Mutating a nanobody against a DUF6894 family protein

The target, a DUF6894 family protein from Qipengyuania: MDTSMPRYFFDLHDNFTETDDLGTELLDDPAARIAAVQFAGEVLKNEPEILEVGTLQIDARDTEGNILFTVDIRLKDRR

The starting nanobody: QVQLVESGGGLAKPGGSLRLSCVATGTLYAVLSMGWYRQAPGKDRELVAEIRSSGRTNYADSVKGRFTISRDDAKNAVYLQMSDLKSEDTAVYYCNIAKLRVVGGDVLLLEYWGQGTRVTVSS

A model of the two together, with the target as the first chain:
């Protein structure tokens, strides 16, 4: 019986690339997707101007370094 | 865990200059802002200058045009260049870092503070 939860790492790409060396345990891939979206939301809440000078991208990685999914956010100015 | 070490405080004359340094040790990740606060005897701690991850800066009105905040990401450092010092700038200056951390499905906002460095401006 394996009771350990998978560990996920969330790399942040904005003006810089920031690698998550700690990670956190989450129940499964669906939980990791939600966490990545919530993380992006907190970044945007605390730094709303980040999209005016670039984009925000978060890569979720597993323990083997594979990128499982990406949250990619951009603000497009139509004027 | 993040630890902040300030340096560069001391005694200055009115009109003089000092440069404060704050070096962060430990794992830095998802830093939202770095800044300087100060507290004079008998007064509340107040924001002096803040630099956000975007590079945008914010200054207290009392220091605009005299103080400049900057950061060096390679050294995990933030600096406060203080020019045209006045007696009212006398205070203990504290470095502050705000960052995010994802823990078990929560996104936490964490703040870290240095121990402070004293600045005294007197003739």
């Amino acid at each position: 019986m394996d009771t350990s939860m998978p560990r996920y790492f969330f790399d942040l790409h904005d003006n810089f690339t920031e690698t998550d060396d700690l990670g956190t345990e989450l129940l499964d891939d669906p939980a990791a997707r939600i966490a990545a979206v919530q993380f992006a939301g907190e970044v945007l809440k605390n730094e709303p101007e980040i999209l005016e000078v670039g984009t925000l991208q978060i890569d979720a990685r597993d323990t083997e370094g594979n990128i499982l999914f990406t949250v990619d956010i951009r603000l497009k100015d139509r004027r | 865990q993040v630890q902040l070490v300030e340096s560069g405080g001391g005694l200055a004359k009115p009109g003089g200059s000092l440069r404060l340094s704050c070096v962060a040790t430990g794992t830095l990740y998802a830093v939202l802002s770095m800044g300087w606060y100060r507290q004079a005897p008998g007064k509340d701690r107040e924001l002096v200058a803040e630099i956000r991850s975007s590079g945008r800066t914010n200054y207290a009105d009392s220091v605009k045009g005299r103080f400049t905040i900057s950061r060096d990401d390679a050294k995990n450092a933030v600096y406060l260049q203080m020019s045209d010092l006045k007696s009212e700038d006398t205070a203990v200056y504290y470095c502050n870092i705000a960052k995010l951390r994802v823990v078990g499905g929560d996104v936490l906002l964490l703040e870290y503070w240095g121990q402070g460095t004293r600045v005294t401006v007197s003739s």

The site on the target combines a helical surface (Gln38, Phe39, Glu42, Val43, Asn46), the strand residues Phe10 and Leu12, and acidic loops carrying Asp14, Glu18, Asp20 and Glu47. All structures and binding changes here come from computation, with none measured. Numbering is sequential along each chain and follows no antibody scheme. Every mutation is in the binder, and each mutant is made from and compared with the template, the best design so far.

1. Q: Tyr29 in CDR1 hydrogen-bonds to the target's Phe10 backbone and lies against Glu18, Thr19, Asp20 and Phe39. Does Y29W make a better binder? A: No, a worse one is predicted. Tryptophan keeps that bond and adds another to the target's Glu18 backbone, but loses Thr19. The larger ring may fit less comfortably.

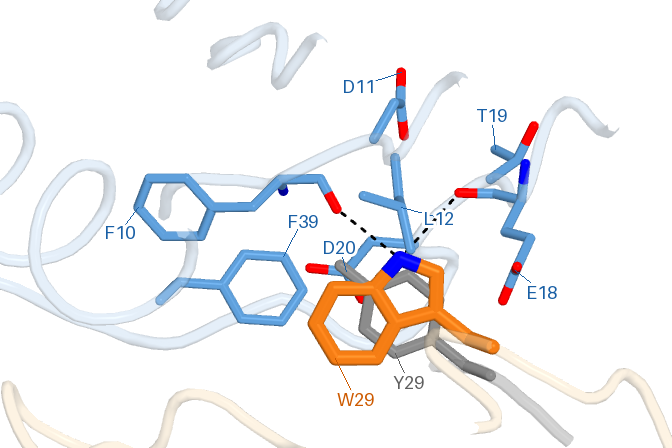
Y29W with target Phe10, Glu18, Asp20 and Phe39, showing the old side chain in gray, the new in orange and target residues in blue. Dashes in these pictures mark polar contacts in a single prediction; only those that persist from model to model count as bonds in the text.

2. Q: Leu32 in CDR1 touches target Asn46, while Ser53 in CDR2 grazes target Asn15, Phe16 and Glu47. Is binding better after L32F plus S53G, or not? A: It is predicted to be worse. Phe32 still meets target Asn46, and Gly53 has no lasting contact. Aromatic bulk or a looser loop could be responsible.

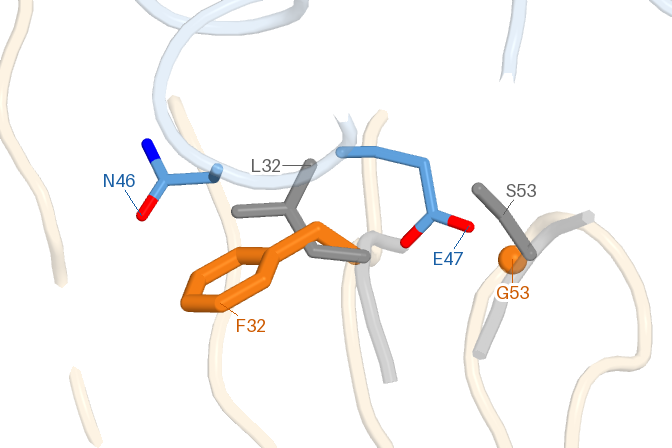
L32F and S53G with target Asn46 and Glu47.

3. Q: Beside Tyr29 and its bond to target Phe10, the binder's Ala30 touches target Phe39 and bonds through its backbone to Glu18. Is the Y29M plus A30K mutant worth synthesizing for tighter binding? A: No, it is expected to bind worse. Lys30 reaches target Leu12 and forms a salt bridge with Asp14, but Met29 retains only target Asp20. The gains may not cover the lost contacts.

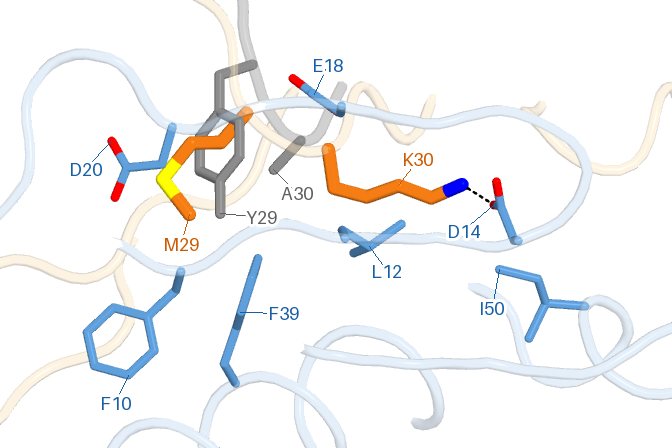
Y29M and A30K with target Leu12, Asp14, Glu18 and Asp20.

4. Q: Say we engineer Y29F, removing only the hydroxyl from the tyrosine that bonds to target Phe10. Gain, loss, or no real change? A: A predicted loss. The ring still touches target Glu18 and Asp20, but the hydrogen bond and the Thr19 and Phe39 contacts disappear. The hydroxyl probably anchors the ring.

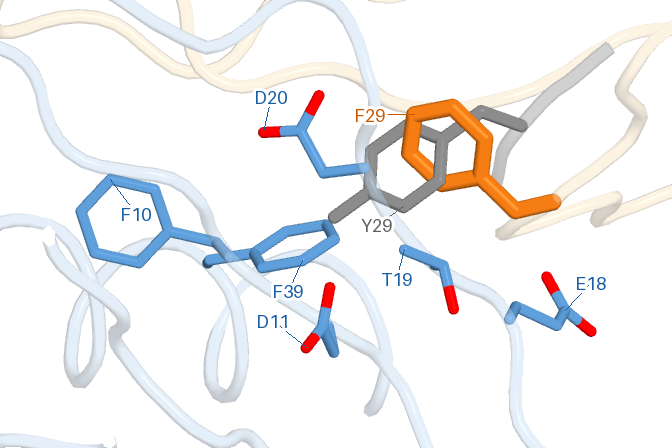
Y29F with target Phe10, Glu18, Thr19, Asp20 and Phe39.

5. Q: Val102 in CDR3 rests against target Phe10 and Phe39. Does V102E make a better binder? A: No, a far worse one is predicted. The complex cannot be modelled reliably, so the new contacts are unknown. Burying a charge against aromatic rings on an acidic target is likely costly.

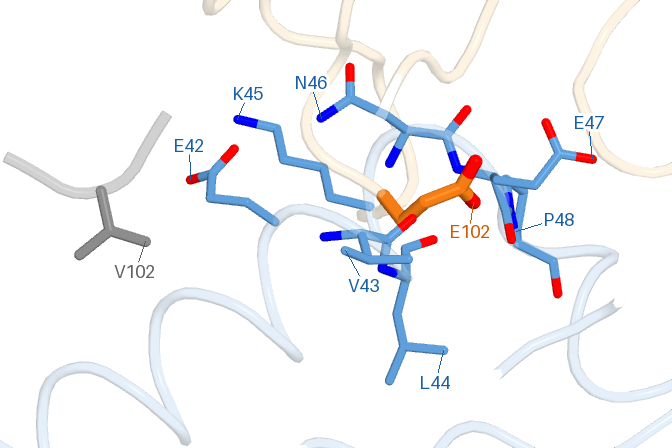
V102E laid onto the template's pose, with target residues Glu42 through Pro48.

6. Q: Leu100 in CDR3 sits on target Phe39, Glu42 and Val43. Is binding better after L100H, or not? A: It is computed to be far worse. Histidine touches the same residues, and binder Ser53 gains a backbone hydrogen bond to target Asn15, so the contacts do not explain the drop. A polar ring may suit this largely hydrophobic spot poorly.

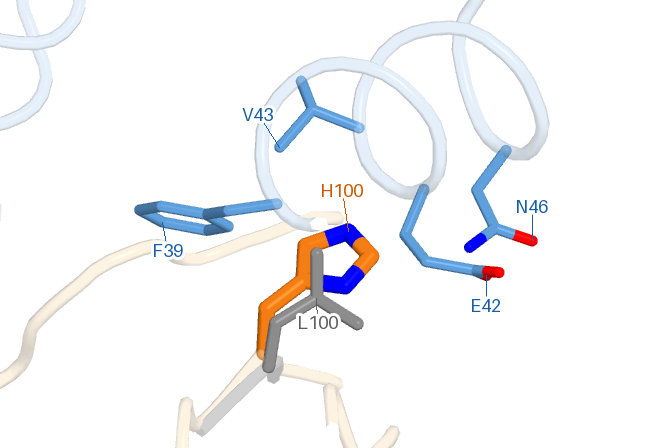
L100H with target Phe39, Glu42 and Val43.

7. Q: Is V102P, replacing the valine against target Phe10 and Phe39, worth synthesizing for tighter binding? A: Yes, likely worth it, since predicted binding improves. Proline keeps both contacts, although binder Asp73 loses touch with target Phe16. Its ring may stiffen CDR3 while preserving a compact, nonpolar surface. V102P joins the template.

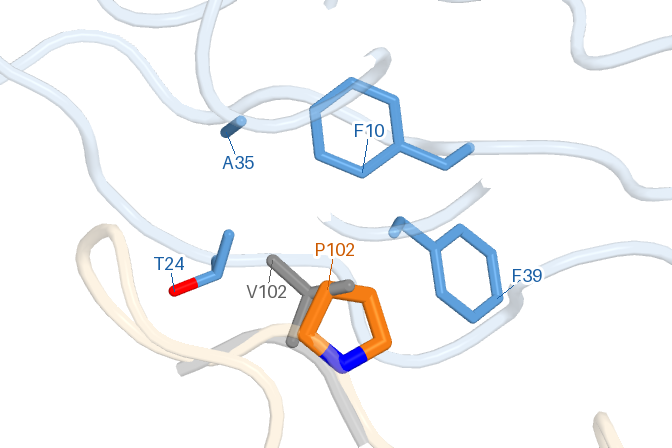
V102P with target Phe10, Thr24, Ala35 and Phe39.

8. Q: Gly105 in CDR3 only brushes target Leu26 and Gln38. Say we engineer G105T: gain, loss, or no real change? A: No real change is predicted. Threonine makes the same faint contacts, suggesting a position at the edge of the interface. The template keeps glycine.

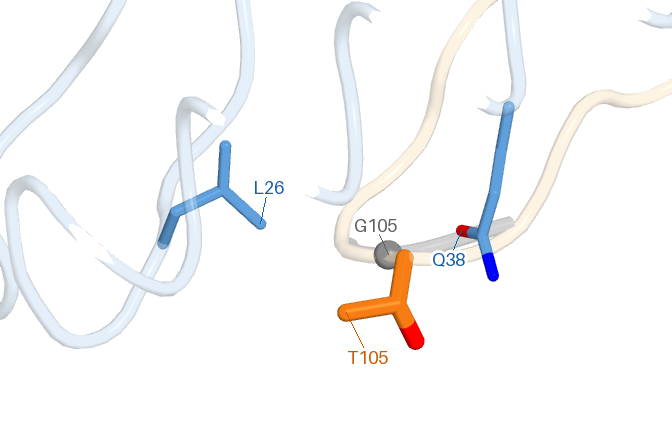
G105T with target Leu26 and Gln38.

9. Q: Binder Leu32 touches target Asn46, and Arg52 in CDR2 bonds to that residue's backbone and forms a salt bridge with target Glu47. Does L32M plus R52G make a better binder? A: Yes, the prediction says it does. Met32 spreads across target Val43, Asn46 and Glu47. Gly52 hardly reaches the target, and binder Arg56 loses its salt bridge to target Glu49. However, binder Ser53 and Ser54 gain backbone hydrogen bonds to target Glu47, and Ser54 meets target Glu49. Flexible methionine may fit better, or removing arginine may let CDR2 settle closer. Neither can be credited alone, and both join the template.

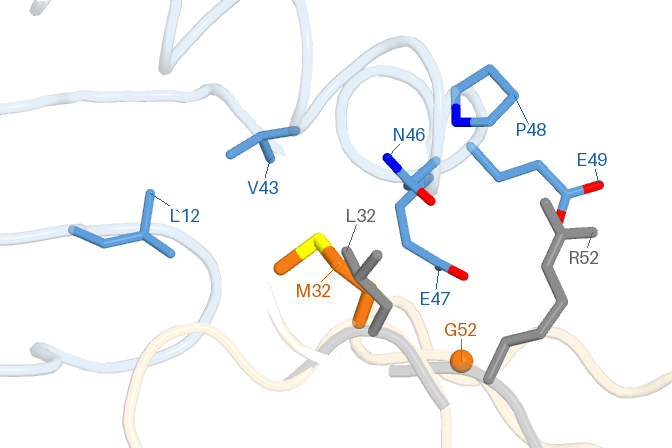
L32M and R52G with target Val43, Asn46, Glu47 and Glu49.

10. Q: Val31 in CDR1 grazes target Glu18, while Ser54 in CDR2 hydrogen-bonds to target Glu47 and touches Glu49 and Ile50. Is V31S plus S54K worth synthesizing for tighter binding? A: No, it is expected to bind far worse. Ser31 makes no lasting contact, and Lys54 trades target Glu47 and Glu49 for a bond to Asn15. Salt bridges appear elsewhere, but binder Tyr29 and Ala30 lose their hydrogen bonds, suggesting that the pair unseats CDR1.

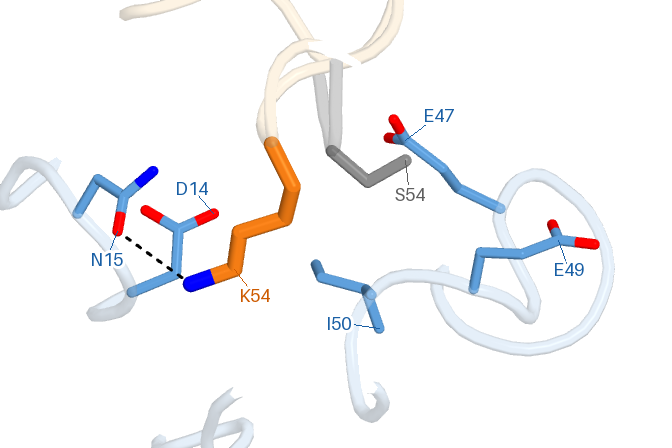
S54K with target Asn15, Glu47, Glu49 and Ile50.

11. Q: Binder Tyr29 and Pro102 both engage target Phe10 and Phe39. Say we engineer Y29L plus P102F: gain, loss, or no real change? A: A large predicted loss, with no dependable model of the complex. Leucine lacks the hydroxyl and phenylalanine may crowd the aromatic patch, but their effects cannot be separated.

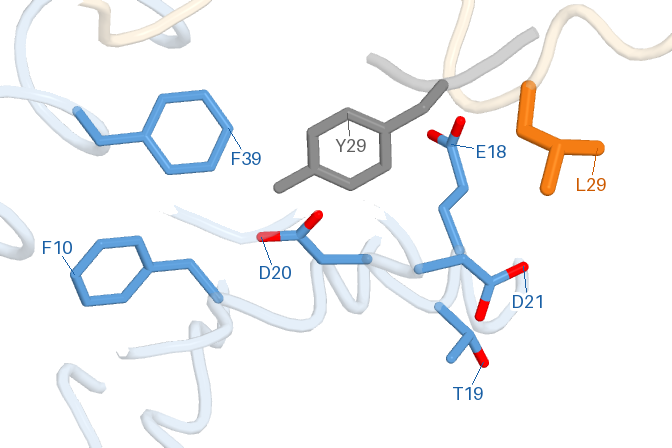
Y29L laid onto the template's pose, with target Phe10, Glu18, Asp20 and Phe39.

12. Q: Binder Met32 covers target Val43, Asn46 and Glu47, and Arg101 in CDR3 leans on target Leu22. Does M32F plus R101G make a better binder? A: No, a far worse one is predicted, and its placement is uncertain. A rigid ring may fit poorly at position 32, while glycine may give up the Leu22 contact and loosen CDR3.

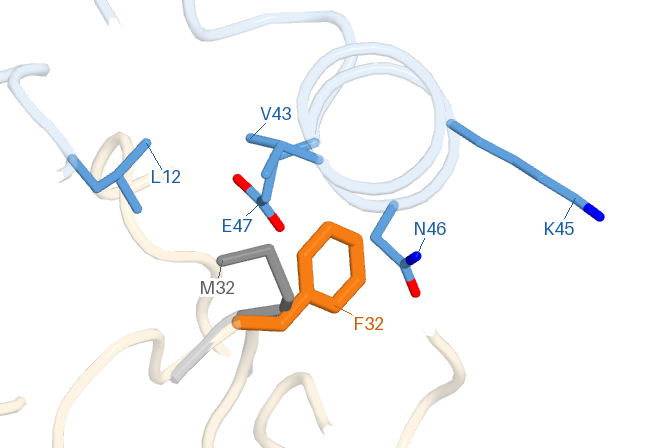
M32F laid onto the template's pose, with target Val43, Asn46 and Glu47.

13. Q: Binder Ala30 touches target Phe39 and bonds through its backbone to Glu18. Is binding better after A30G, or not? A: It is predicted to be worse. The bond survives, but binder positions 30 and 100 both lose target Phe39, and CDR2 contacts shift. The methyl group probably fills a small space and steadies the loop.

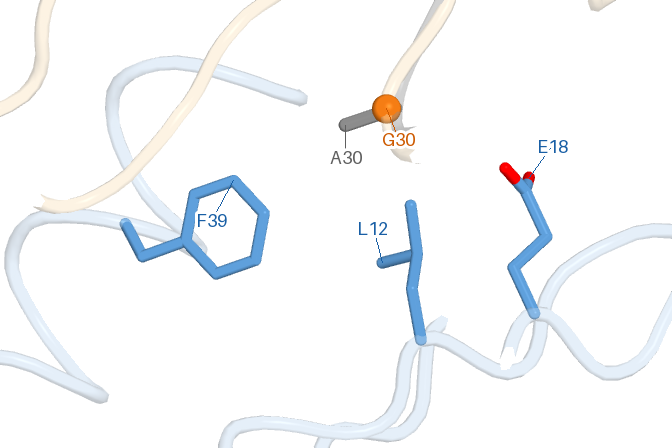
A30G with target Leu12, Glu18 and Phe39.

14. Q: Is G105S, at the glycine that skims target Leu26 and Gln38, worth synthesizing for tighter binding? A: Probably not, as computed binding looks unchanged. Like threonine, serine scarcely reaches either residue, so a small polar group seems to add little. The template again keeps glycine.

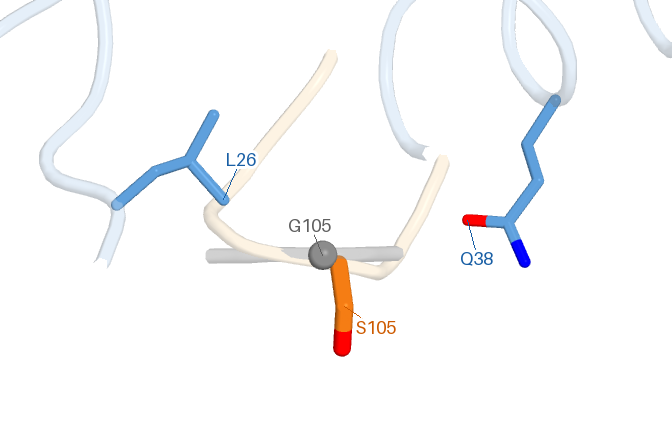
G105S with target Leu26 and Gln38.

15. Q: Say we engineer M32W, where methionine lies across target Val43, Asn46 and Glu47. Gain, loss, or no real change? A: A large predicted loss. No trustworthy binding arrangement emerges. Tryptophan is probably too bulky, which agrees with both mutants carrying phenylalanine here.

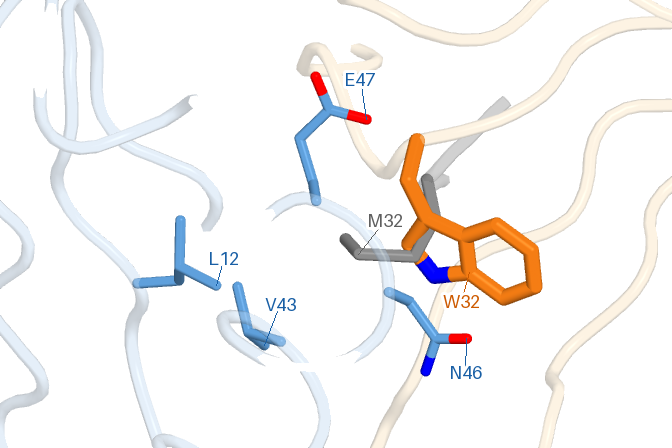
M32W with target Leu12, Val43, Asn46 and Glu47.

16. Q: Binder Ser53 makes a backbone hydrogen bond to target Glu47. Does S53R make a better binder? A: Yes, it is predicted to. In place of that bond, arginine lies along target Leu12, Asp14 and Phe16 and forms salt bridges with Asp14 and Glu18. Binder Arg56 also regains its salt bridge to target Glu49. A long, positive side chain likely suits this acidic loop and its hydrophobic neighbours. S53R joins the template.

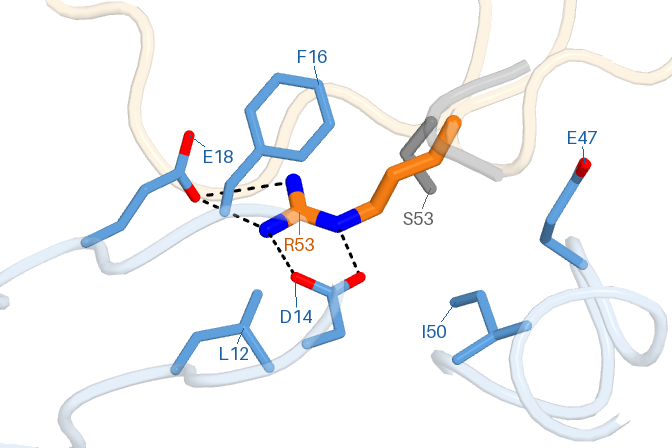
S53R with target Leu12, Asp14, Phe16 and Glu18.

17. Q: Binder Met32 now rests on target Val43 and Asn46. Is binding better after M32D, or not? A: It is modelled as far worse. Aspartate barely reaches either residue. Despite some new contacts elsewhere, binder Tyr29 loses its hold on target Phe10, Asp20 and Phe39. A short, negative side chain probably matches target Val43 and nearby Glu47 badly.

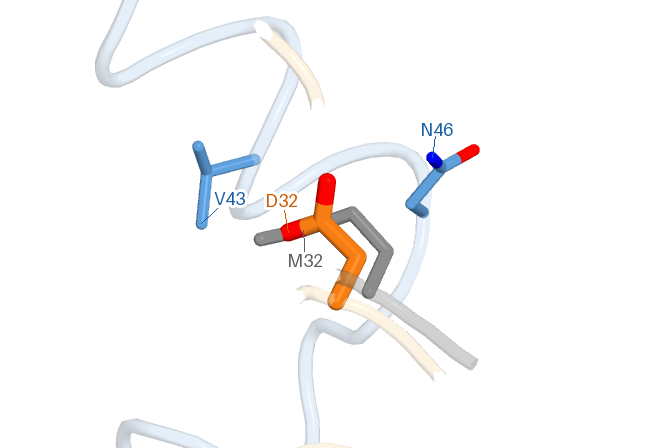
M32D with target Val43 and Asn46.

The best design carries L32M, R52G, S53R and V102P: QVQLVESGGGLAKPGGSLRLSCVATGTLYAVMSMGWYRQAPGKDRELVAEIGRSGRTNYADSVKGRFTISRDDAKNAVYLQMSDLKSEDTAVYYCNIAKLRPVGGDVLLLEYWGQGTRVTVSS

It is predicted to bind far better than the starting nanobody, and its interface is modelled with confidence.

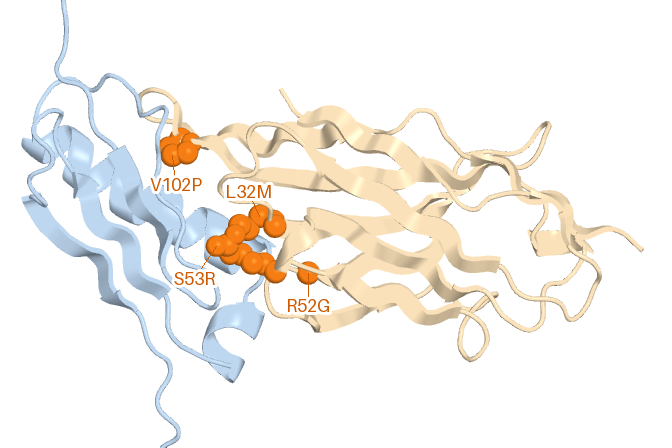
The final complex, with the target pale blue, the binder pale orange and side chains that differ from the start as orange spheres.

The predictions favor a binder that covers the target's Phe10, Phe39 and Val43 with closely fitting, mostly nonpolar side chains: tyrosine with its hydroxyl at 29, alanine at 30, leucine at 100 and proline at 102. They also favor flexible methionine at 32 together with glycine at 52, a benefit seen only as a pair. Around this core, binder Arg53 pairs with target Asp14 and Glu18, binder Ser54 hydrogen-bonds to target Glu47, and binder Arg56 pairs with target Glu49.

The predictions argue against replacing binder Tyr29, removing the methyl at 30, placing aromatic rings at 32, or putting polar or acidic groups at 32, 100 or 102. Positive charge appears to need the right position, since both mutants that add lysine, each alongside another mutation, fare worse. Small polar side chains at 105 bring no predicted benefit.